User: The target is a DUF600 domain-containing protein.

Target sequence: MTYEDLYRRIAQIVFSCGPKGARELIVKAELFADDEGGEYQFDYLDENGEPDWFEPDAQAIGDLTEALKDFQQYFVDNEMTEGKPVWNKCIVVINVPEESISIDVQYE

Starting minibinder: MKIEIVEIEVDAEDFEDVLDEIIEKYKDEVDEIIVIAKIKNNKGGESILSLEGDLTDLNKGGPMIIRYYPLN

Folding the sequences together gives this model.
């Protein structure tokens, strides 16, 4: 699976669970080191630019966790960690009208 | 400070609706809610979703923290 394939997979999951009328989706994720799970905050900006939270469906949370684990593993497999532990935190931002995604991986 | 802890067991497809009902029920009665949900996945398997938020902040777009634990 390529870097672009992983990016698209994550985008499709987050797009599918965003509230109607959202202009921007913001997902803050931390993958657990000791477990196969993660910690999440799901927020959006409405059509007036006002922030609010949302709860995705439970299946989407699981799918997102698997996709982010695969993205994390991609960094390991391609030696993109520069000898440090791989990232466990990221921020996914989607601009809904422009159909664009950014994923910012965060090192400690 | 008033805190409500709600434990539920629900099919994955119903989680969003059940959660919405819980939050609506308590949003004017308590300051903080913790929901611990055992999720029955549609194709078998189970997971735990823990949801925590300060209800005074939720009405202002404050953070809702979700923790996911697969149970296989």
């Amino acid at each position: 699976m390529t870097y672009e394939d992983l990016y698209r997979r994550i985008a499709q999951i987050v797009f599918s669970c965003g509230p109607k009328g959202a202009r921007e989706l913001i997902v803050k994720a931390e993958l657990f080191a000791d477990d196969e799970g993660g910690e999440y905050q799901f927020d959006y900006l409405d059509e007036n630019g006002e922030p609010d939270w949302f709860e995705p469906d439970a299946q989407a949370i699981g799918d997102l966790t698997e996709a982010l684990k695969d993205f994390q593993q991609y960094f390991v497999d391609n030696e993109m960690t520069e000898g440090k532990p791989v990232w466990n935190k990221c921020i996914v931002v989607i601009n809904v009208p422009e159909e664009s995604i950014s994923i910012d991986v965060q090192y400690e | 400070m008033k805190i409500e802890i709600v434990e539920i067991e629900v099919d994955a497809e119903d989680f969003e609706d059940v959660l919405d009902e819980i939050i609506e029920k308590y949003k004017d009665e308590v300051d903080e809610i913790i929901v611990i949900a055992k999720i029955k996945n549609n194709k078998g398997g189970e997971s735990i979703l823990s949801l925590e938020g300060d209800l005074t902040d939720l009405n202002k777009g404050g953070p809702m923290i979700i923790r996911y634990y697969p149970l296989n």

All structures here are predicted, and every outcome is computed from them rather than measured.

What happens with A12->L, M64->W and P70->H together in the binder?

Model: The design is about level with the start in silico, so the start remains the baseline. L12 rests more fully on target A58, W64 extends from target W53 to E55, and H70 adds a backbone hydrogen bond with target E36. Binder L19 and I23 lose their packing, which may offset those gains.

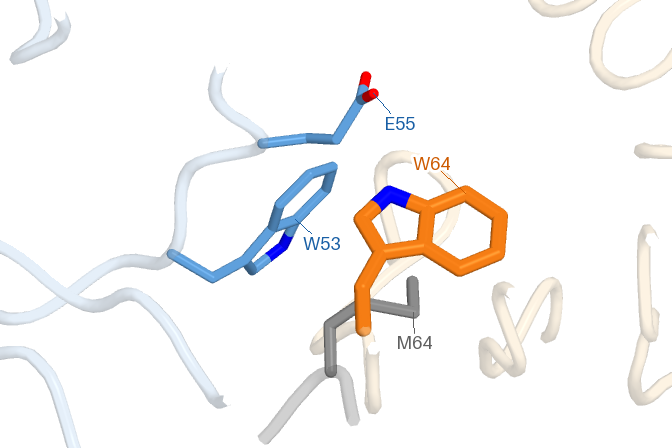
M64->W beside target W53 and E55, with the old side chain gray, the new one orange and target residues blue. These views use one predicted model apiece and draw its polar contacts as dashes; the text goes by what most predictions agree on, which may be fewer bonds.

User: What about F15->L, Y68->M and P70->D?

Model: The modelled interface deteriorates sharply, and all three are dropped. In the baseline, F15 lies against target A58 and P70 against target E36, while Y68 covers target I61, G62 and T65. The variant cannot be placed reliably, so its contacts are unknown. Smaller side chains or an added acid near an acidic loop could be responsible, but no replacement is isolated.

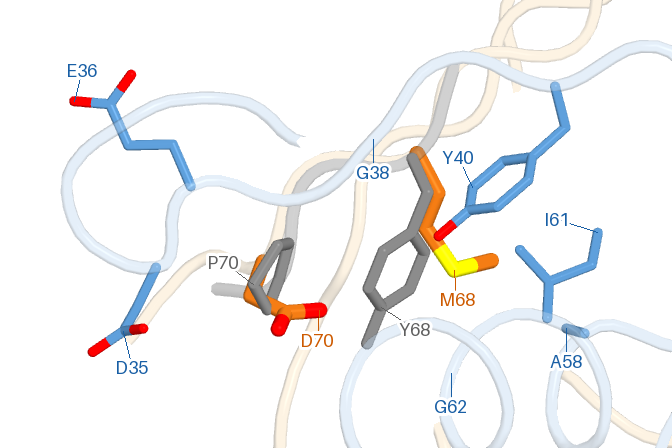
Y68->M and P70->D, with target residues including E36, G38, I61 and G62.

User: How does N41->D do?

Model: Predicted binding is essentially unchanged, and the baseline stays. N41, in the binder's second strand, has no consistent partner, and aspartate only grazes target Q59.

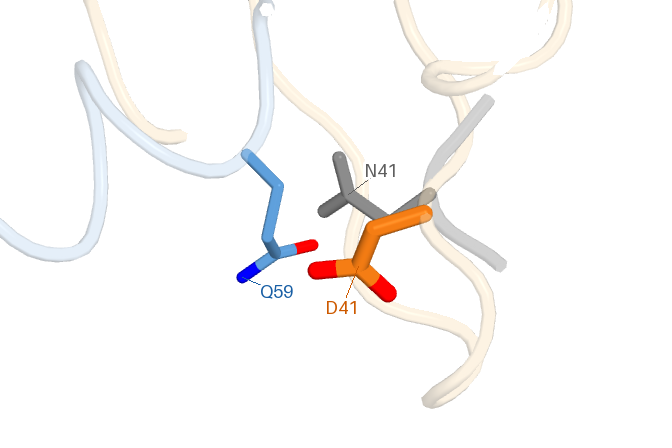
N41->D near target Q59.

User: And Y69->F?

Model: It roughly ties with the baseline by the score and is not kept. Either ring on the binder's fourth strand rests on target F32, suggesting that the hydroxyl contributes little.

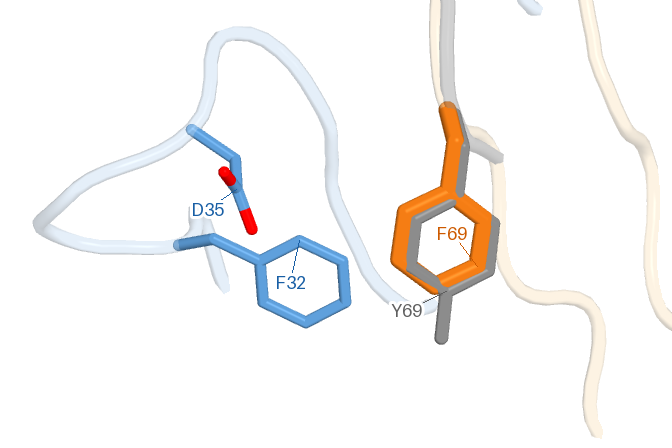
Y69->F with target F32 and D35.

User: What does L58->V do?

Model: It is computed to be neutral, so leucine stays. The shorter valine in this binder loop loses steady contact with target W53, apparently at little cost.

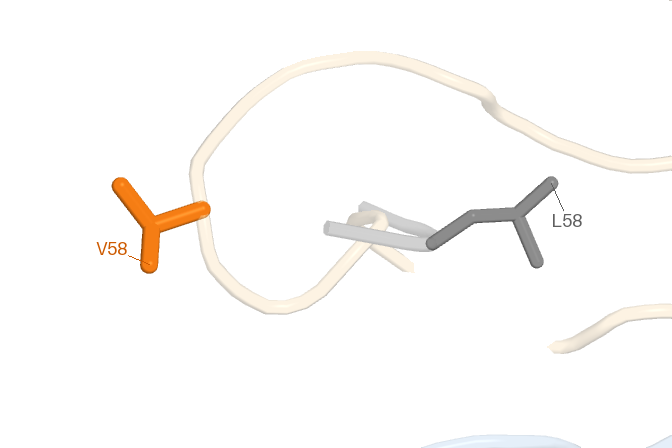
L58->V, with the old binder overlaid on the new pose and no target residue near enough to draw.

User: Suppose E16->N, N41->D and L51->V come together.

Model: The modelled interface improves, and this design becomes the baseline. E16, in the binder's first helix, holds a negative charge close to target E55, whereas asparagine keeps the packing without the charge. D41 only brushes target Q59, and neither residue at binder position 51 makes a lasting target contact. Since N41->D alone is neutral, relief of repulsion at position 16 is a plausible reason, though that replacement is not isolated.

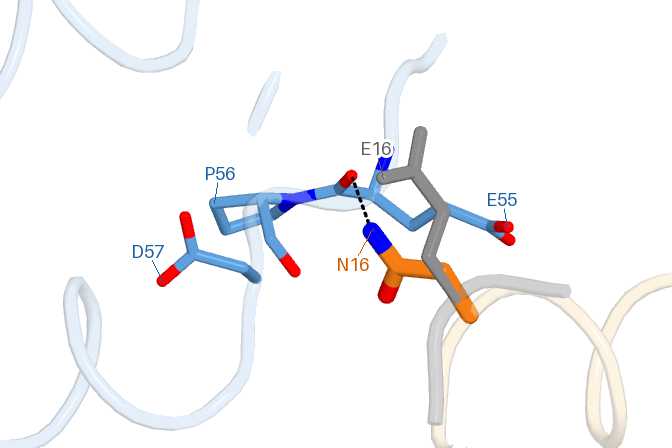
E16->N beside target E55, P56 and D57.

User: How do L58->V, M64->I and P70->H fare on that baseline?

Model: They make no clear difference in silico, and none is carried forward. V58 loses target W53, while I64 stays against it and binder L55 gains contact with it. H70 and binder N16 add hydrogen bonds to the backbone of target E36 and P56, respectively, but binder I66 leaves target I61. The gains and losses may cancel.

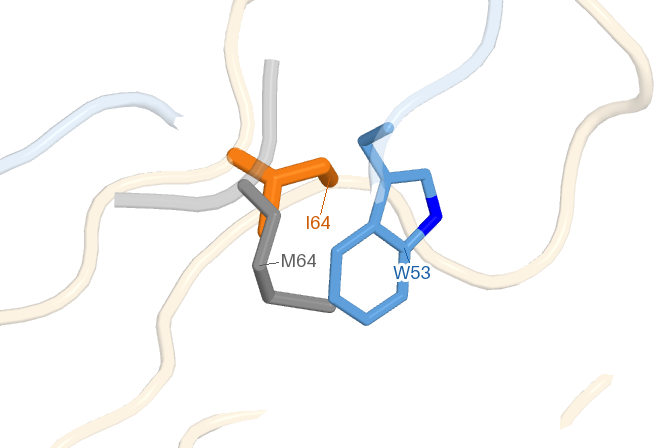
M64->I next to target W53.

User: What is the effect of L19->D?

Model: Predicted binding holds about steady, and L19 is retained. Aspartate still touches target E55 but brings a like charge close to it. Binder F15 now also meets E55, and binder N16 hydrogen-bonds to the backbone of target P56, perhaps compensating.

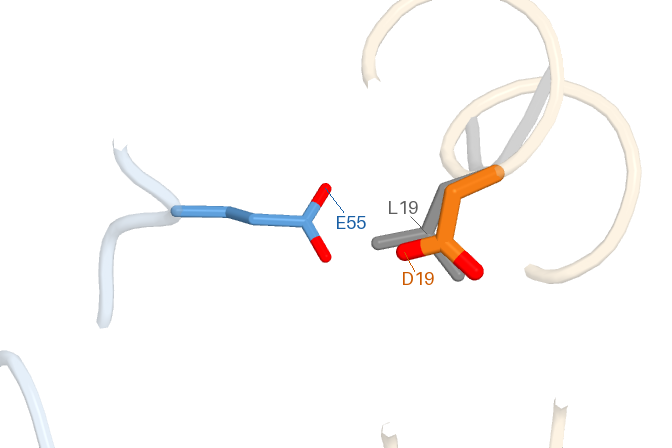
L19->D beside target E55.

User: And its helix neighbor, D20->L?

Model: The design is neither superior nor inferior by the score, so the baseline stands. Leucine removes an acid near target E55 and leans on target W53. Removing a like charge here thus does not seem sufficient for a gain.

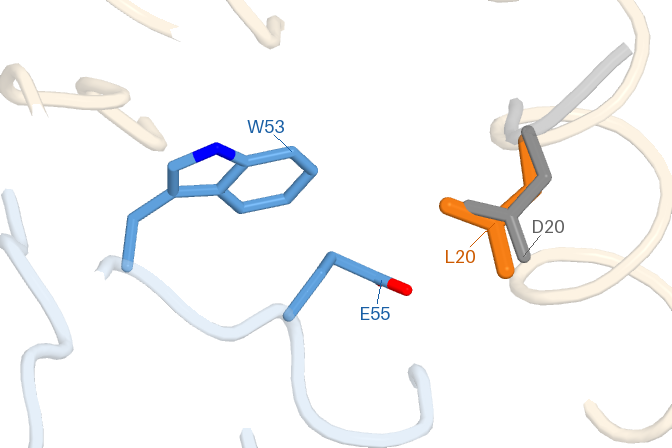
D20->L with target W53 and E55.

User: What does L58->V do alone on the current baseline?

Model: Once more the computed effect is negligible, and it is not adopted. Valine again gives up target W53, supporting the idea that this leucine contact is dispensable.

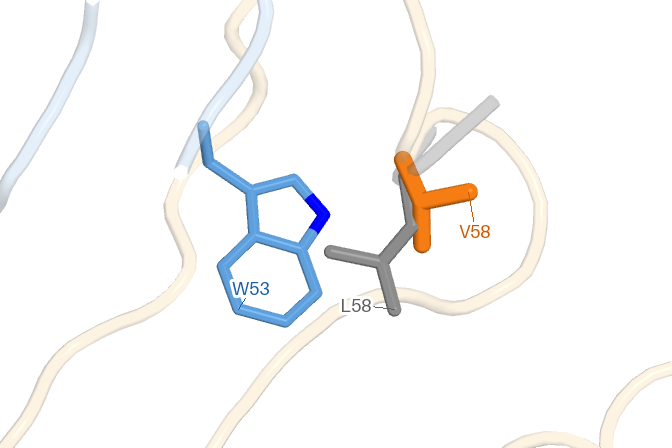
L58->V and target W53.

User: What about G53->Q?

Model: This design outperforms the baseline in silico and takes its place. Glycine in the binder's third strand has no stable target contact, while glutamine reaches the ring of target W53. Elsewhere, binder N16 gains hydrogen bonds to target E55 and the P56 backbone, and binder K60 meets target D52, although binder I23 leaves W53. The benefit may come from both the new packing on the indole and these nearby adjustments.

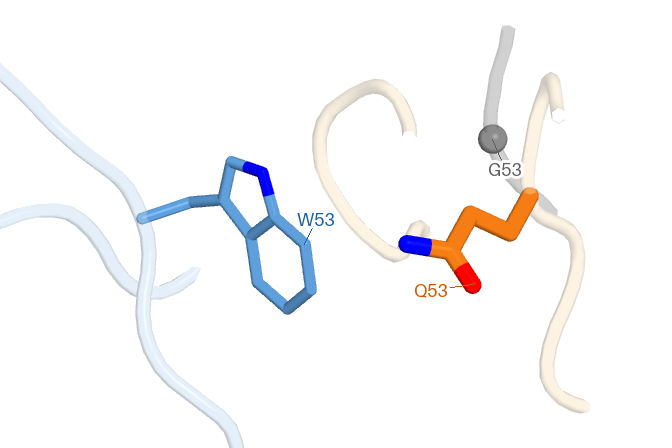
Binder G53->Q beside target W53.

User: How does M64->I do by itself now?

Model: It is predicted to impair binding, so methionine stays. Both side chains touch target W53 and E55, so the contacts do not explain the loss. Branched isoleucine may fit less easily than flexible methionine, but any such cost seems to depend on context, since the earlier combination containing it is neutral.

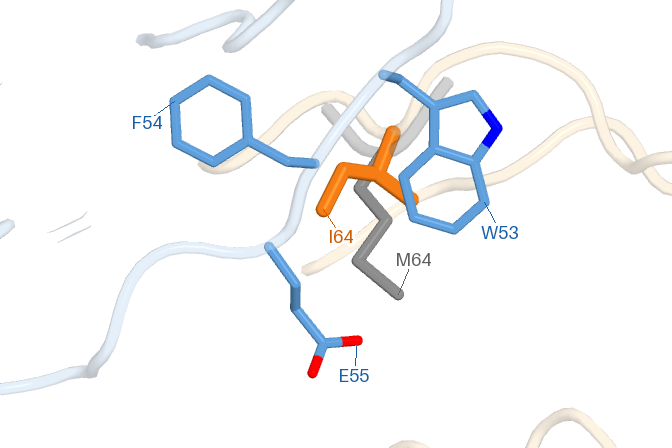
M64->I with target W53, F54 and E55.

User: What happens with P63->V, I65->T and P70->R?

Model: The modelled interface comes out about even, and the baseline is unchanged. V63 keeps target W53 but loses target Q41, to which T65 now hydrogen-bonds in place of isoleucine's packing. R70 adds a backbone hydrogen bond with target E36 and a salt bridge with target E66. The binder's loop backbone also gains hydrogen bonds to target W53 and D43. Possibly offsetting all this, binder K60 loses its salt bridge with target D52, and binder N16 its hydrogen bond to target E55.

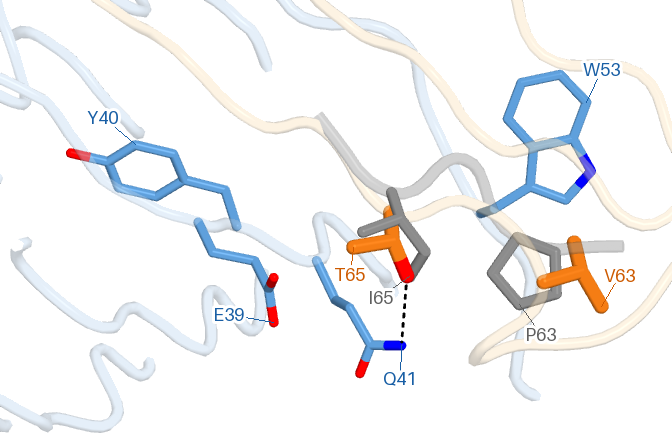
I65->T and P63->V with target E39, Y40, Q41 and W53.

User: And P70->I alone?

Model: The replacement is computed to be unfavorable, and proline is kept. Isoleucine still lies against target E36 and adds a backbone hydrogen bond that proline, lacking an amide hydrogen, cannot donate. Histidine and arginine form that bond too in neutral combinations, so it seems to bring no dependable gain. Binder P63 loses target W53, which may contribute, but the cause is uncertain.

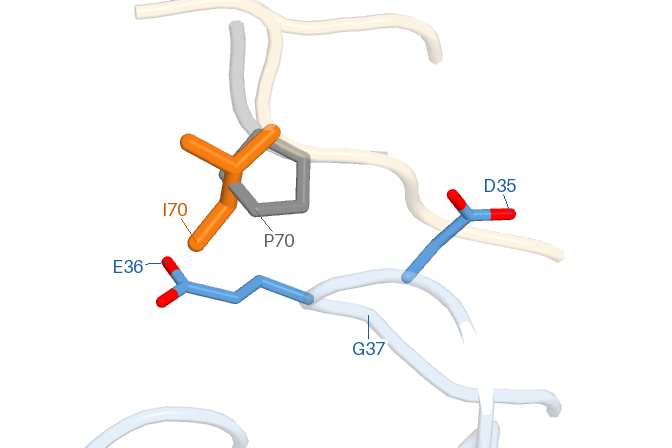
P70->I beside target D35, E36 and G37.

User: What does G45->R do?

Model: It is predicted to improve binding and joins the baseline. Where glycine has no regular partner, arginine extends from the binder's third strand along the target helix at G62, D63 and E66. It forms salt bridges with both acids and hydrogen-bonds to the backbone of target G62. Binder D41 and N42 also gain hydrogen bonds to target Q59. A long, positive side chain probably suits this patch because it can reach both carboxylates.

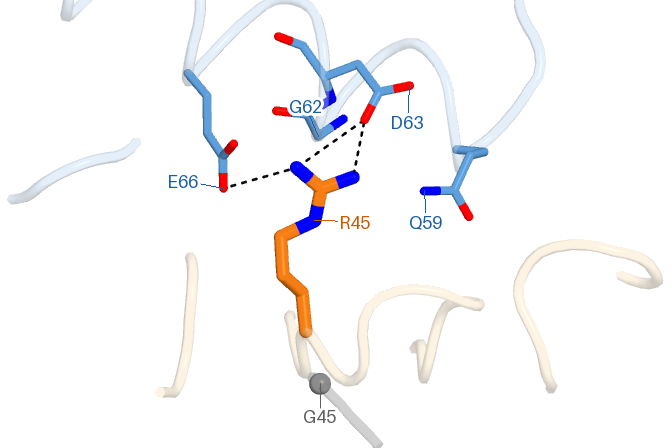
G45->R with target Q59, G62, D63 and E66.

User: How about Y68->N?

Model: The result is comparable to the baseline by the score, and tyrosine stays. Asparagine preserves the backbone hydrogen bond with target G38 and the contact with target I61, and trades packing on target G62 and T65 for a hydrogen bond to T65. Binder L49 loses target I61. The ring appears nonessential in this setting, perhaps because the polar bond makes up for it.

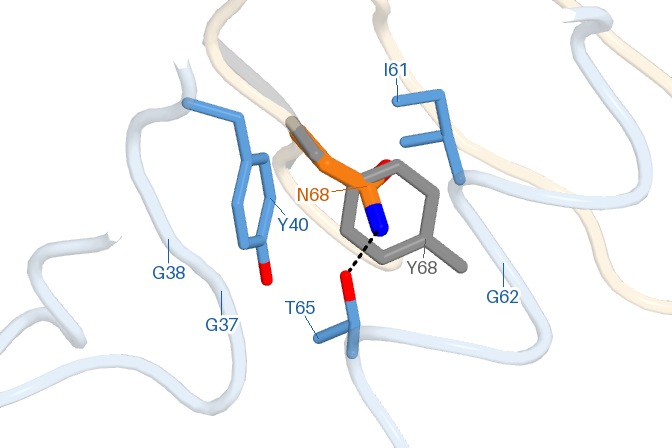
Y68->N with target residues including G38, I61, G62 and T65.

User: Which design is best overall?

Model: The one carrying E16->N, N41->D, G45->R, L51->V and G53->Q. It is far superior to the start by the score, and its interface is predicted with confidence.

Its sequence: MKIEIVEIEVDAEDFNDVLDEIIEKYKDEVDEIIVIAKIKDNKGRESILSVEQDLTDLNKGGPMIIRYYPLN

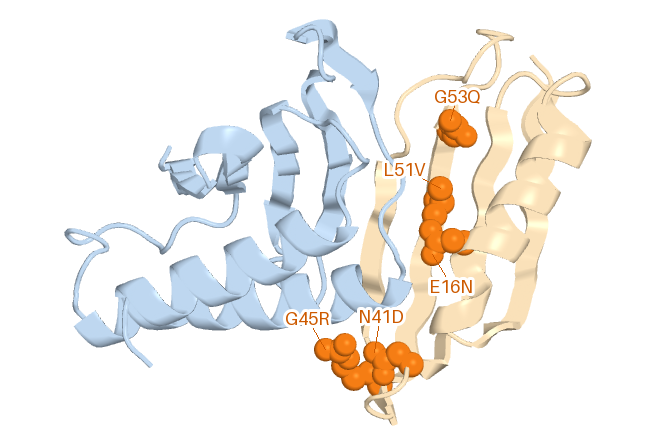
The whole final complex, with the target pale blue, the binder pale orange and side chains that differ from the start as orange spheres.

User: What does this target want from a binder?

Model: The predictions favor a binder strand that pairs with the target's, with the backbone of binder I66 and Y68 bonded to target Y40 and G38. Alongside, binder R67 forms a salt bridge with target E39, and an aromatic ring at binder position 69 meets target F32. Hydrophobic binder F15 and L49 cover target A58.

The clearest computed gains come from long side chains in place of glycine: arginine at binder position 45 for target D63 and E66, and glutamine at binder position 53 against target W53. A neutral amide at binder position 16 appears to suit target E55, though that evidence comes from a combination. Binder positions 19, 20 and 58 tolerate the replacements tried.

The predictions also favor keeping binder M64 and P70 over isoleucine at either site, and avoiding the combination of F15->L, Y68->M and P70->D.